Mutational trials of a minibinder against MraZ

The target is the transcriptional regulator MraZ from a Syntrophobacteraceae bacterium.

Target sequence: MGNSGSSLFRGQSLHYLDEKGRLRVPTRFRDVLKKEDNDTLVLTMMGDCLVAYPHGAWQKIEEKALELSQIKPQQRAFMRYVVSSAVECEFDKQGRILIPPVLRDNVGLEKEAFLAGMLTTFEIWAKSKWDEQLKWSKANFQQMAEEMANFGL

Starting binder sequence (89 residues): DDDESDEEVLKFIRKFFEKADKAFDKFLEKLEAKGEPFPPFSFFRQLLQNRLLDQFEEEFGRVPTKEELEEMVRQFNEMEDKYLERLDQ

This is the structural model for those sequences.
Amino acid sequence: MGNSGSSLFRGQSLHYLDEKGRLRVPTRFRDVLKKEDNDTLVLTMMGDCLVAYPHGAWQKIEEKALELSQIKPQQRAFMRYVVSSAVECEFDKQGRILIPPVLRDNVGLEKEAFLAGMLTTFEIWAKSKWDEQLKWSKANFQQMAEEMANFGL
Amino acid sequence: DDDESDEEVLKFIRKFFEKADKAFDKFLEKLEAKGEPFPPFSFFRQLLQNRLLDQFEEEFGRVPTKEELEEMVRQFNEMEDKYLERLDQ
Repeated sequence: MGNSGSSLFRGQSLHYLDEKGRLRVPTRFRDVLKKEDNDTLVLTMMGDCLVAYPHGAWQKIEEKALELSQIKPQQRAFMRYVVSSAVECEFDKQGRILIPPVLRDNVGLEKEAFLAGMLTTFEIWAKSKWDEQLKWSKANFQQMAEEMANFGL
Repeated sequence: DDDESDEEVLKFIRKFFEKADKAFDKFLEKLEAKGEPFPPFSFFRQLLQNRLLDQFEEEFGRVPTKEELEEMVRQFNEMEDKYLERLDQ
């Protein structure tokens, strides 16, 4: 049983926010955080979704932002918005984080949240927004898999 | 001291993403030929992530380290940048 899957964020799932805007983070994702001694997440906006960074991953973003003079002006402006909109969230005893209203409003997050693992981070989408972008792509899902296979993936 | 082992993993990751870039480019060409819109990159990334992790375990008999995951993320970000540039055209 060589399962170390809880060392990374993998998979997709649907979750629900409560009336106060709290999201219970799935156990498999919380287990990743526990293995890295993380008890907080940093949330920020990235286009149409929120990205949740463990403390260590966020520190790397901050380090990169300190190198702004080495980045093109457009990338520098984007990084400043990402950093300035970031909110640190703590887990309560039930494994929930409060997603601030300003972040929820900006990505259209209401009751239904779709979580997608991204190895070192995960994304939080309004389900309606995720579904809008997904609905036609199911027909193309098989074609992408076929192209992957054609190149030995 | 461990540079040779790290180099083998980096070569594996680079090779996977070279193939992934080609497969992705071919797929997008077919969507363009049909006049179909592109879906969000996160959707394609989920497919590629699963294959990458499966092939990594097959090759090395273990899960990736934190640093190796970070390299994989860098490569996915590069793919996404190319994808976003293509959307703007």

All structures and binding changes described here are computational predictions, not measurements.

Trial 1 sets P39->S against the starting binder, the first running best, and the prediction is a tie. Binder P39, in a loop, rests against target W136, whereas serine makes no lasting contact. Binder P40 shifts onto target W136 and binder F38 meets target E132 and Q133, which may compensate. The mutation is not kept.

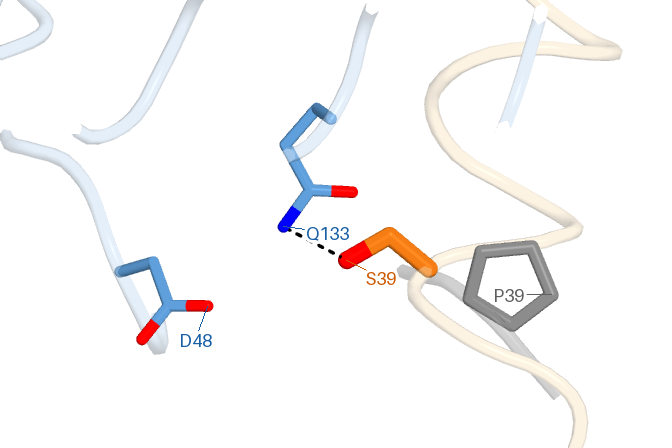
P39->S near target D48 and Q133, with the old binder overlaid on the new pose (old side chain gray, new orange, target residues blue). Each close-up shows one of several predicted models, with close polar atoms joined by dashes; the text counts only contacts that most of the models share.

In trial 2, if R45->D/L53->W is made, the binder is predicted to bind far worse. In binder helix 2, R45 hydrogen-bonds to the backbone of target M118, and L53 nestles among target L8, R10 and L119. The variant cannot be placed reliably on the target, and the effects of charge reversal and added bulk cannot be separated. Both mutations are dropped.

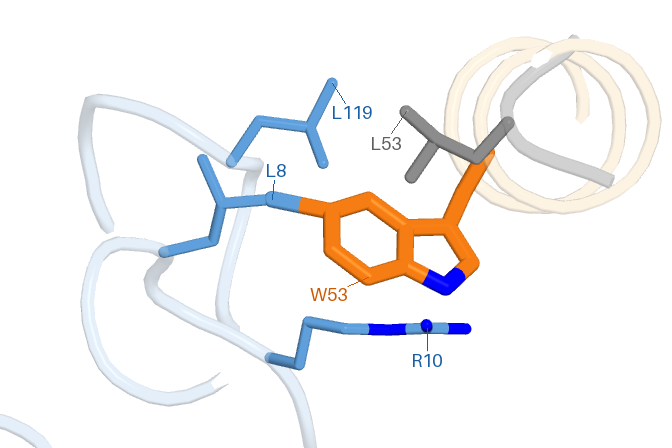
L53->W with target L8, R10 and L119.

In trial 3, if L53->F is applied alone, predicted binding goes down sharply. No dependable complex emerges, so the contacts of phenylalanine are unknown. The space between target L8, R10 and L119 probably fits a branched aliphatic side chain but not a rigid ring. Leucine stays.

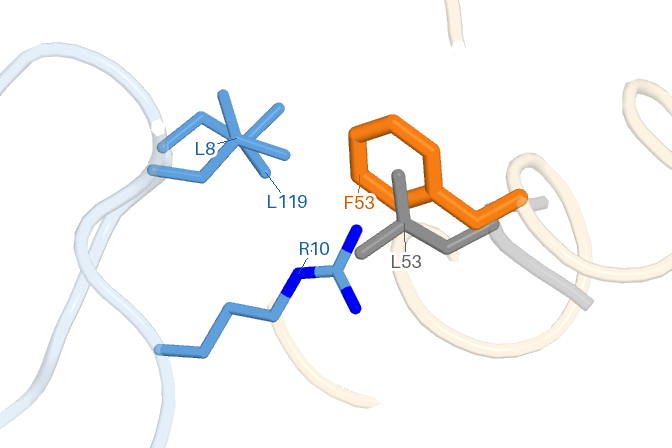
L53->F with target L8, R10 and L119.

Trial 4 compares P40->D/Q49->E with the running best, which holds a large predicted advantage. Binder loop residue P40 touches target Q133, while Q49 in binder helix 2 hydrogen-bonds to the backbone of target G117 and lies against target M118 and L119. The variant's binding mode is unresolved, and either new acid could be responsible. Neither is retained.

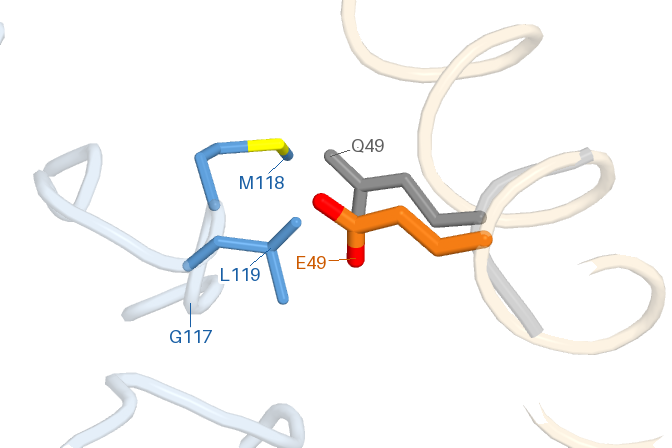
Q49->E with target G117, M118 and L119.

In trial 5, with P37->E/L53->Y, the binder is expected to bind far worse. The mutations replace a loop proline lying against target W136 and the leucine beside target L8, R10 and L119, and no trustworthy pose results. The share due to the glutamate is unknown, but the outcome again suggests that binder position 53 cannot accommodate a ring. The pair is discarded.

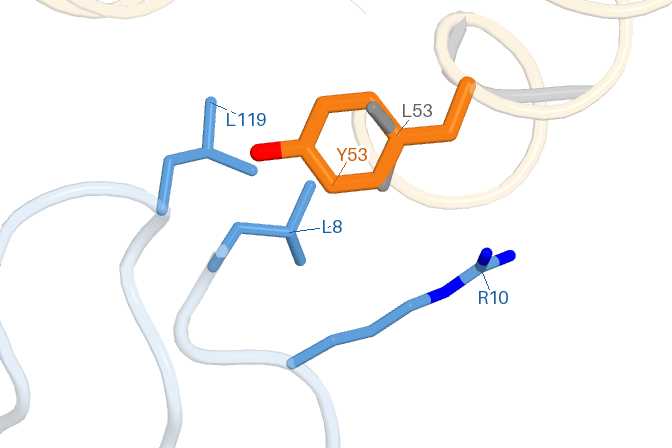
L53->Y with target L8, R10 and L119, the variant overlaid on the earlier design's pose.

In trial 6, if Q49->E is applied by itself, predicted binding falls steeply, again without a reliable pose. This mutation could therefore account for trial 4 on its own. Glutamate is about the size of glutamine but cannot donate a hydrogen bond, so it plausibly loses the link to the backbone of target G117 and puts a charge beside nonpolar target M118 and L119. Glutamine stays.

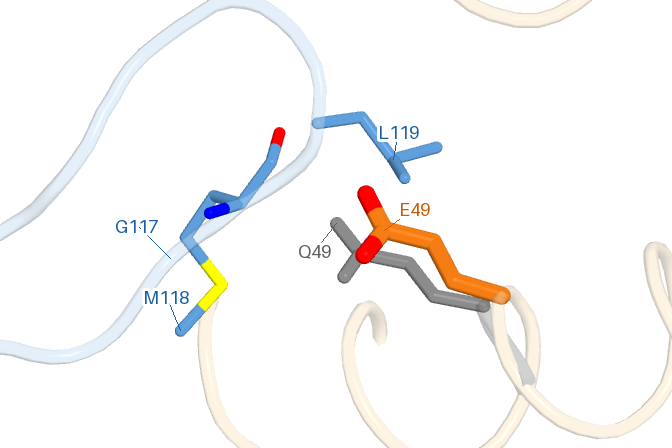
Q49->E beside target G117, M118 and L119.

Trial 7 sets F44->P against the running best, and the predicted advantage goes to the variant. Both side chains touch target M144, and binder R51 gains packing against target L153. Position 44 lies near the start of binder helix 2, where proline is often tolerated and may stiffen the backbone, but the contacts do not clearly explain the gain. F44->P is carried forward.

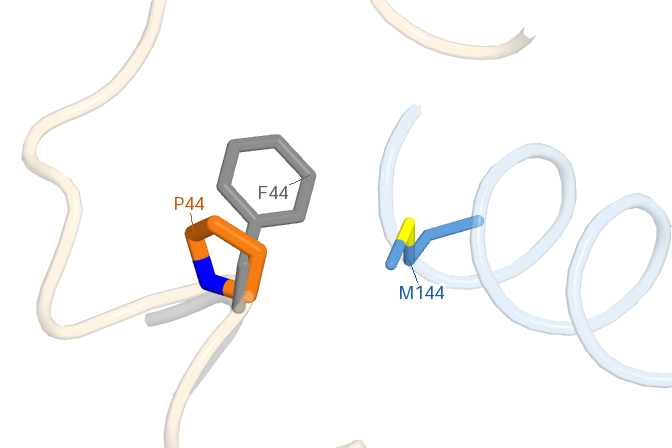
F44->P with target M144.

In trial 8, if K26->N is made, the binder is predicted to bind about equally well. K26, in binder helix 1, leans on target E147. Asparagine keeps that contact, hydrogen-bonds to the same residue and reaches target F151. The new bond may do little more than replace bonds to water. The running best is unchanged.

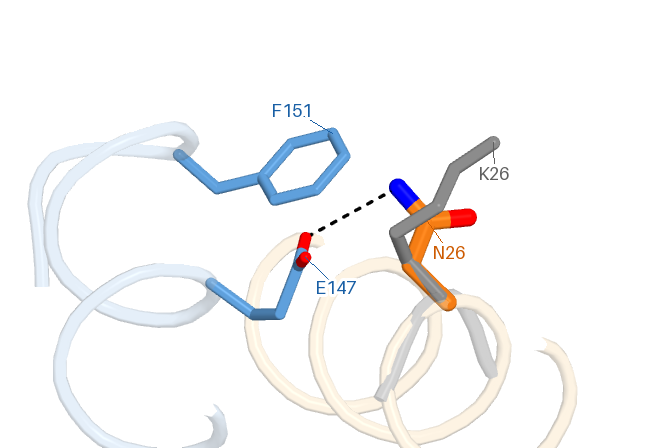
K26->N with target E147 and F151.

In trial 9, if S42->L/K66->W is applied, predicted binding goes up. In binder helix 2, position 42 trades a hydrogen bond to target E123 for contact with target N140. In binder helix 3, position 66 gives up a salt bridge to target E36, and the tryptophan settles against target V32, P54 and T120. Burying nonpolar surface may outweigh the lost polar pairs, although neither mutation can be credited separately. Both join the running best.

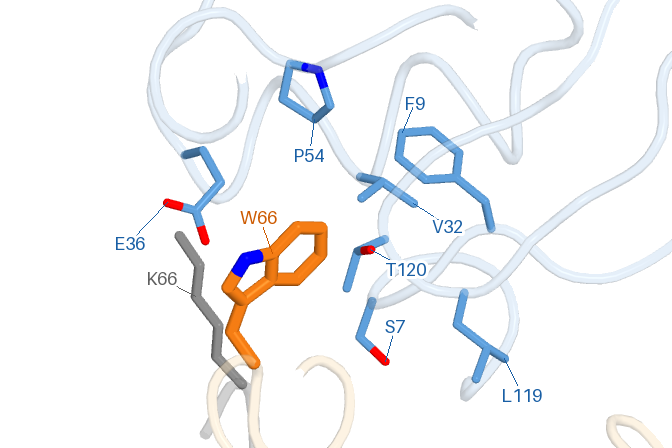
K66->W with surrounding target residues, including V32, E36, P54 and T120.

Trial 10 compares Q46->E/V73->Q with the running best, and the prediction strongly favors the running best. Q46, in binder helix 2, touches target Q12 and hydrogen-bonds to the backbone of target G117, while V73, in binder helix 3, sits against target L119 and T120. The variant has no well-defined placement. Added charge or polarity around this largely nonpolar stretch may be costly at either position. Both mutations are dropped.

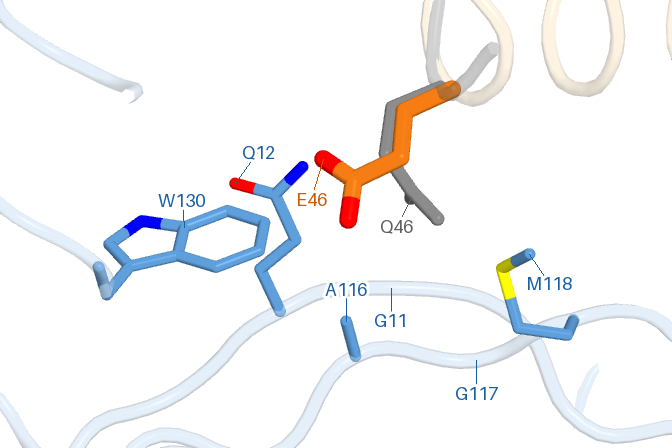
Q46->E near target Q12, G117, M118 and W130, the variant overlaid on the earlier design's pose.

In trial 11, with K26->A, the binder is expected to bind about as well as before. Lysine now touches target E147 and F151, and alanine retains only the latter. Binder P37 also loses touch with target W136. These lost contacts appear to matter little, and the mutation is not adopted.

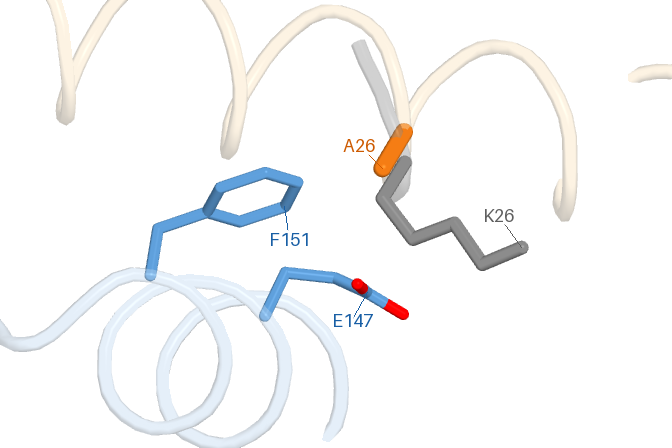
K26->A with target E147 and F151.

In trial 12, if Q46->L is applied, predicted binding rises. Binder position 46 gives up its contact with target Q12 and its hydrogen bond to target G117, and instead packs against target W130 and L134. Binder L42 also moves from target N140 to target W130 and Q133, while binder P44 leaves target M144. The two leucines, a helical turn apart, seem to form a hydrophobic patch worth more than the lost bond. Q46->L is carried forward.

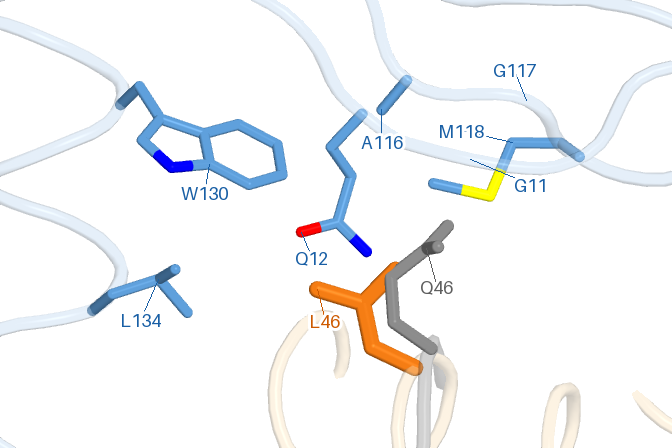
Q46->L with nearby target residues, including Q12, G117, W130 and L134.

Trial 13 sets F76->R against the running best, with the predicted advantage going to the running best. F76, in binder helix 3, covers target L119, whereas arginine hydrogen-bonds to the backbone of target M118. Binder R45 loses its own bond to that backbone and forms a salt bridge with target E123. The rearranged polar contacts apparently fail to repay the lost nonpolar packing. Phenylalanine stays.

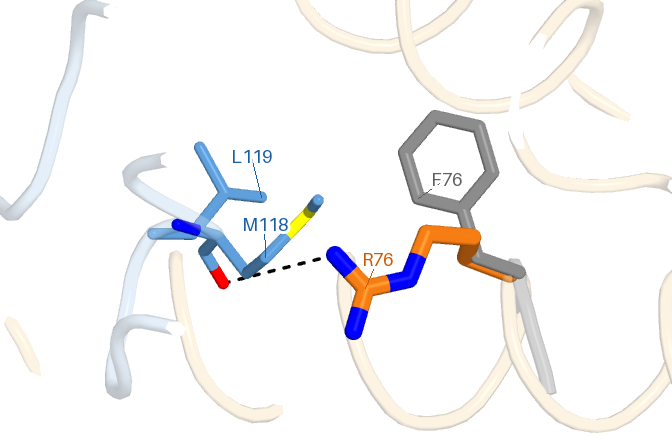
F76->R with target M118 and L119.

In trial 14, if K26->A is made again, now on the binder carrying L46, predicted binding is about the same. Alanine touches target E147 and F151 just as lysine does, suggesting that the long charged side chain is dispensable. The running best stands.

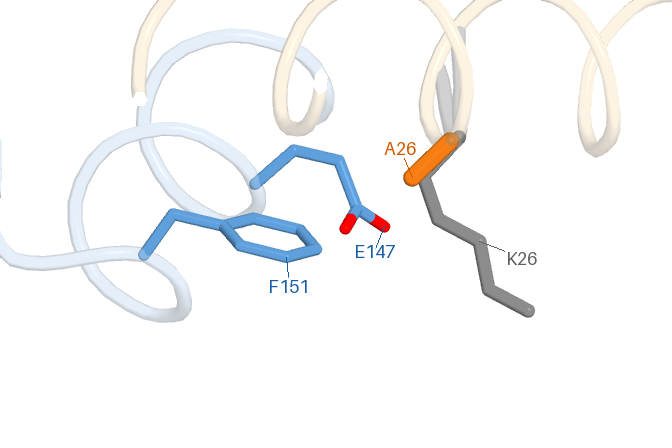
K26->A beside target E147 and F151.

In trial 15, if K22->M is applied, predicted binding stays essentially flat. Either side chain, projecting from binder helix 1, lies against target F151, and binder L46 shifts from target L134 to target M118. The aliphatic stem of lysine may already supply what methionine offers. The mutation is not kept.

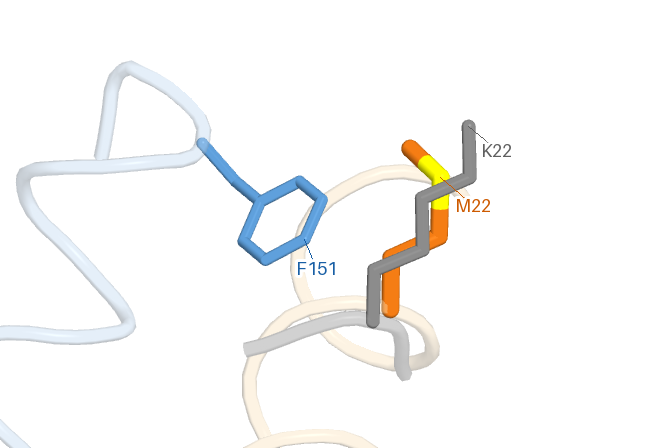
K22->M with target F151.

Trial 16 compares L47->F with the running best, and the modelled result is a tie. L47, in binder helix 2, contacts target F141, M144 and M148. Phenylalanine keeps these and adds target A145, but nearby contacts are both gained and lost, with binder F24 moving from target M144 to M148. The ring seems to redistribute packing without improving it, and leucine is retained.

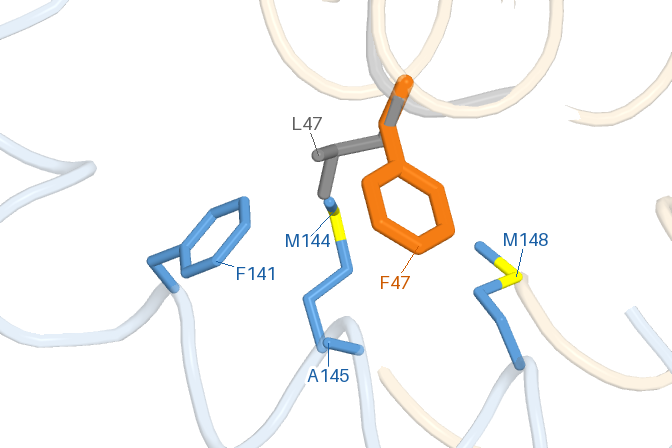
L47->F with target F141, M144, A145 and M148.

In trial 17, if E59->K is made, the binder is expected to bind about equally well. Neither residue at this position in binder helix 2 engages the target consistently, which probably explains why reversing the charge matters so little. Binder P40 picks up contact with target W136 without evident benefit. The mutation is set aside.

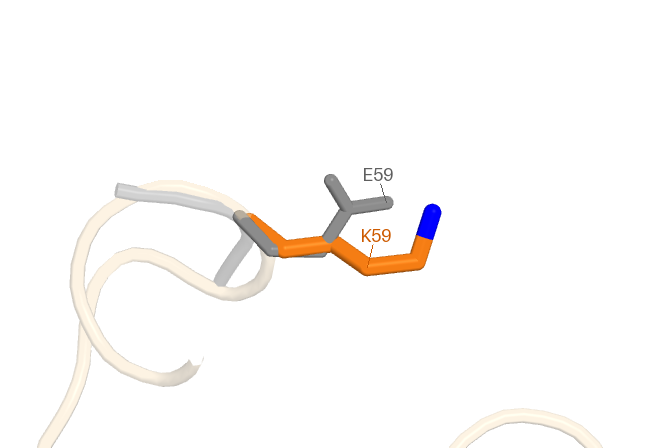
E59->K, with no target residue close enough to be drawn.

In trial 18, if F27->L is applied, computed binding stays about level. F27, in binder helix 1, spans target N140, Q143, M144 and E147, of which leucine keeps Q143 and M144. A smaller hydrophobic side chain appears sufficient here. The running best is unchanged.

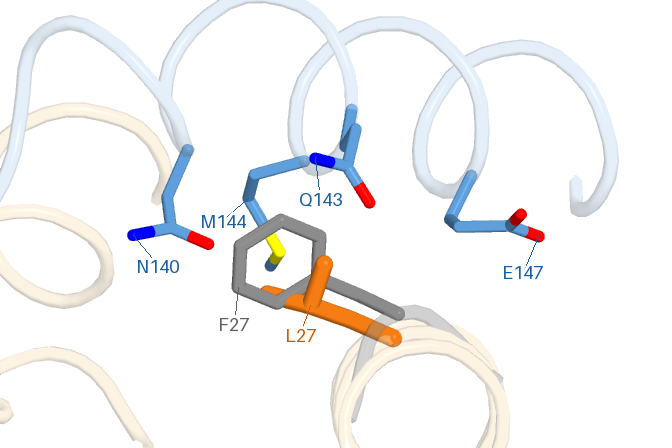
F27->L with target N140, Q143, M144 and E147.

The overall best design is the one from trial 12. It carries S42->L/F44->P/Q46->L/K66->W and is predicted to bind far better than the starting binder, with a confidently modelled interface.

Final binder sequence: DDDESDEEVLKFIRKFFEKADKAFDKFLEKLEAKGEPFPPFLFPRLLLQNRLLDQFEEEFGRVPTWEELEEMVRQFNEMEDKYLERLDQ

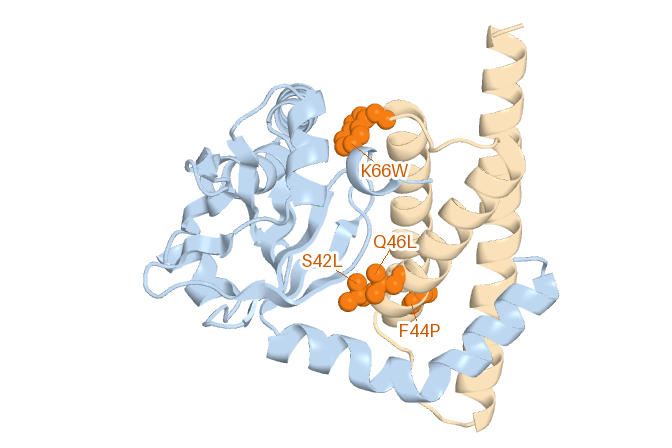
The whole final complex, with the target pale blue, the binder pale orange and the side chains that differ from the start as orange spheres.

The predictions favor a binder that surrounds target L119 with nonpolar side chains, here binder L53, L69, M72, V73 and F76, while binder Q49 and R45 hydrogen-bond to the backbone of target G117 and M118, respectively. They also favor leucine at binder position 46 against target W130 and L134, proline at binder position 44, and binder L42 and W66, which are tested only as a pair. Along the target helix bearing F141, M144 and M148, either leucine or phenylalanine serves at binder positions 27 and 47. The mutations tried at binder positions 22, 26, 39 and 59 make little predicted difference.

The predictions disfavor an aromatic ring at binder position 53, glutamate at 49, arginine at 76, and the combination of glutamate at 46 with glutamine at 73. Overall, they point to hydrophobic side chains sized to their sites, a neutral amide at binder position 49, and no new charge against the target segment from G117 to T120.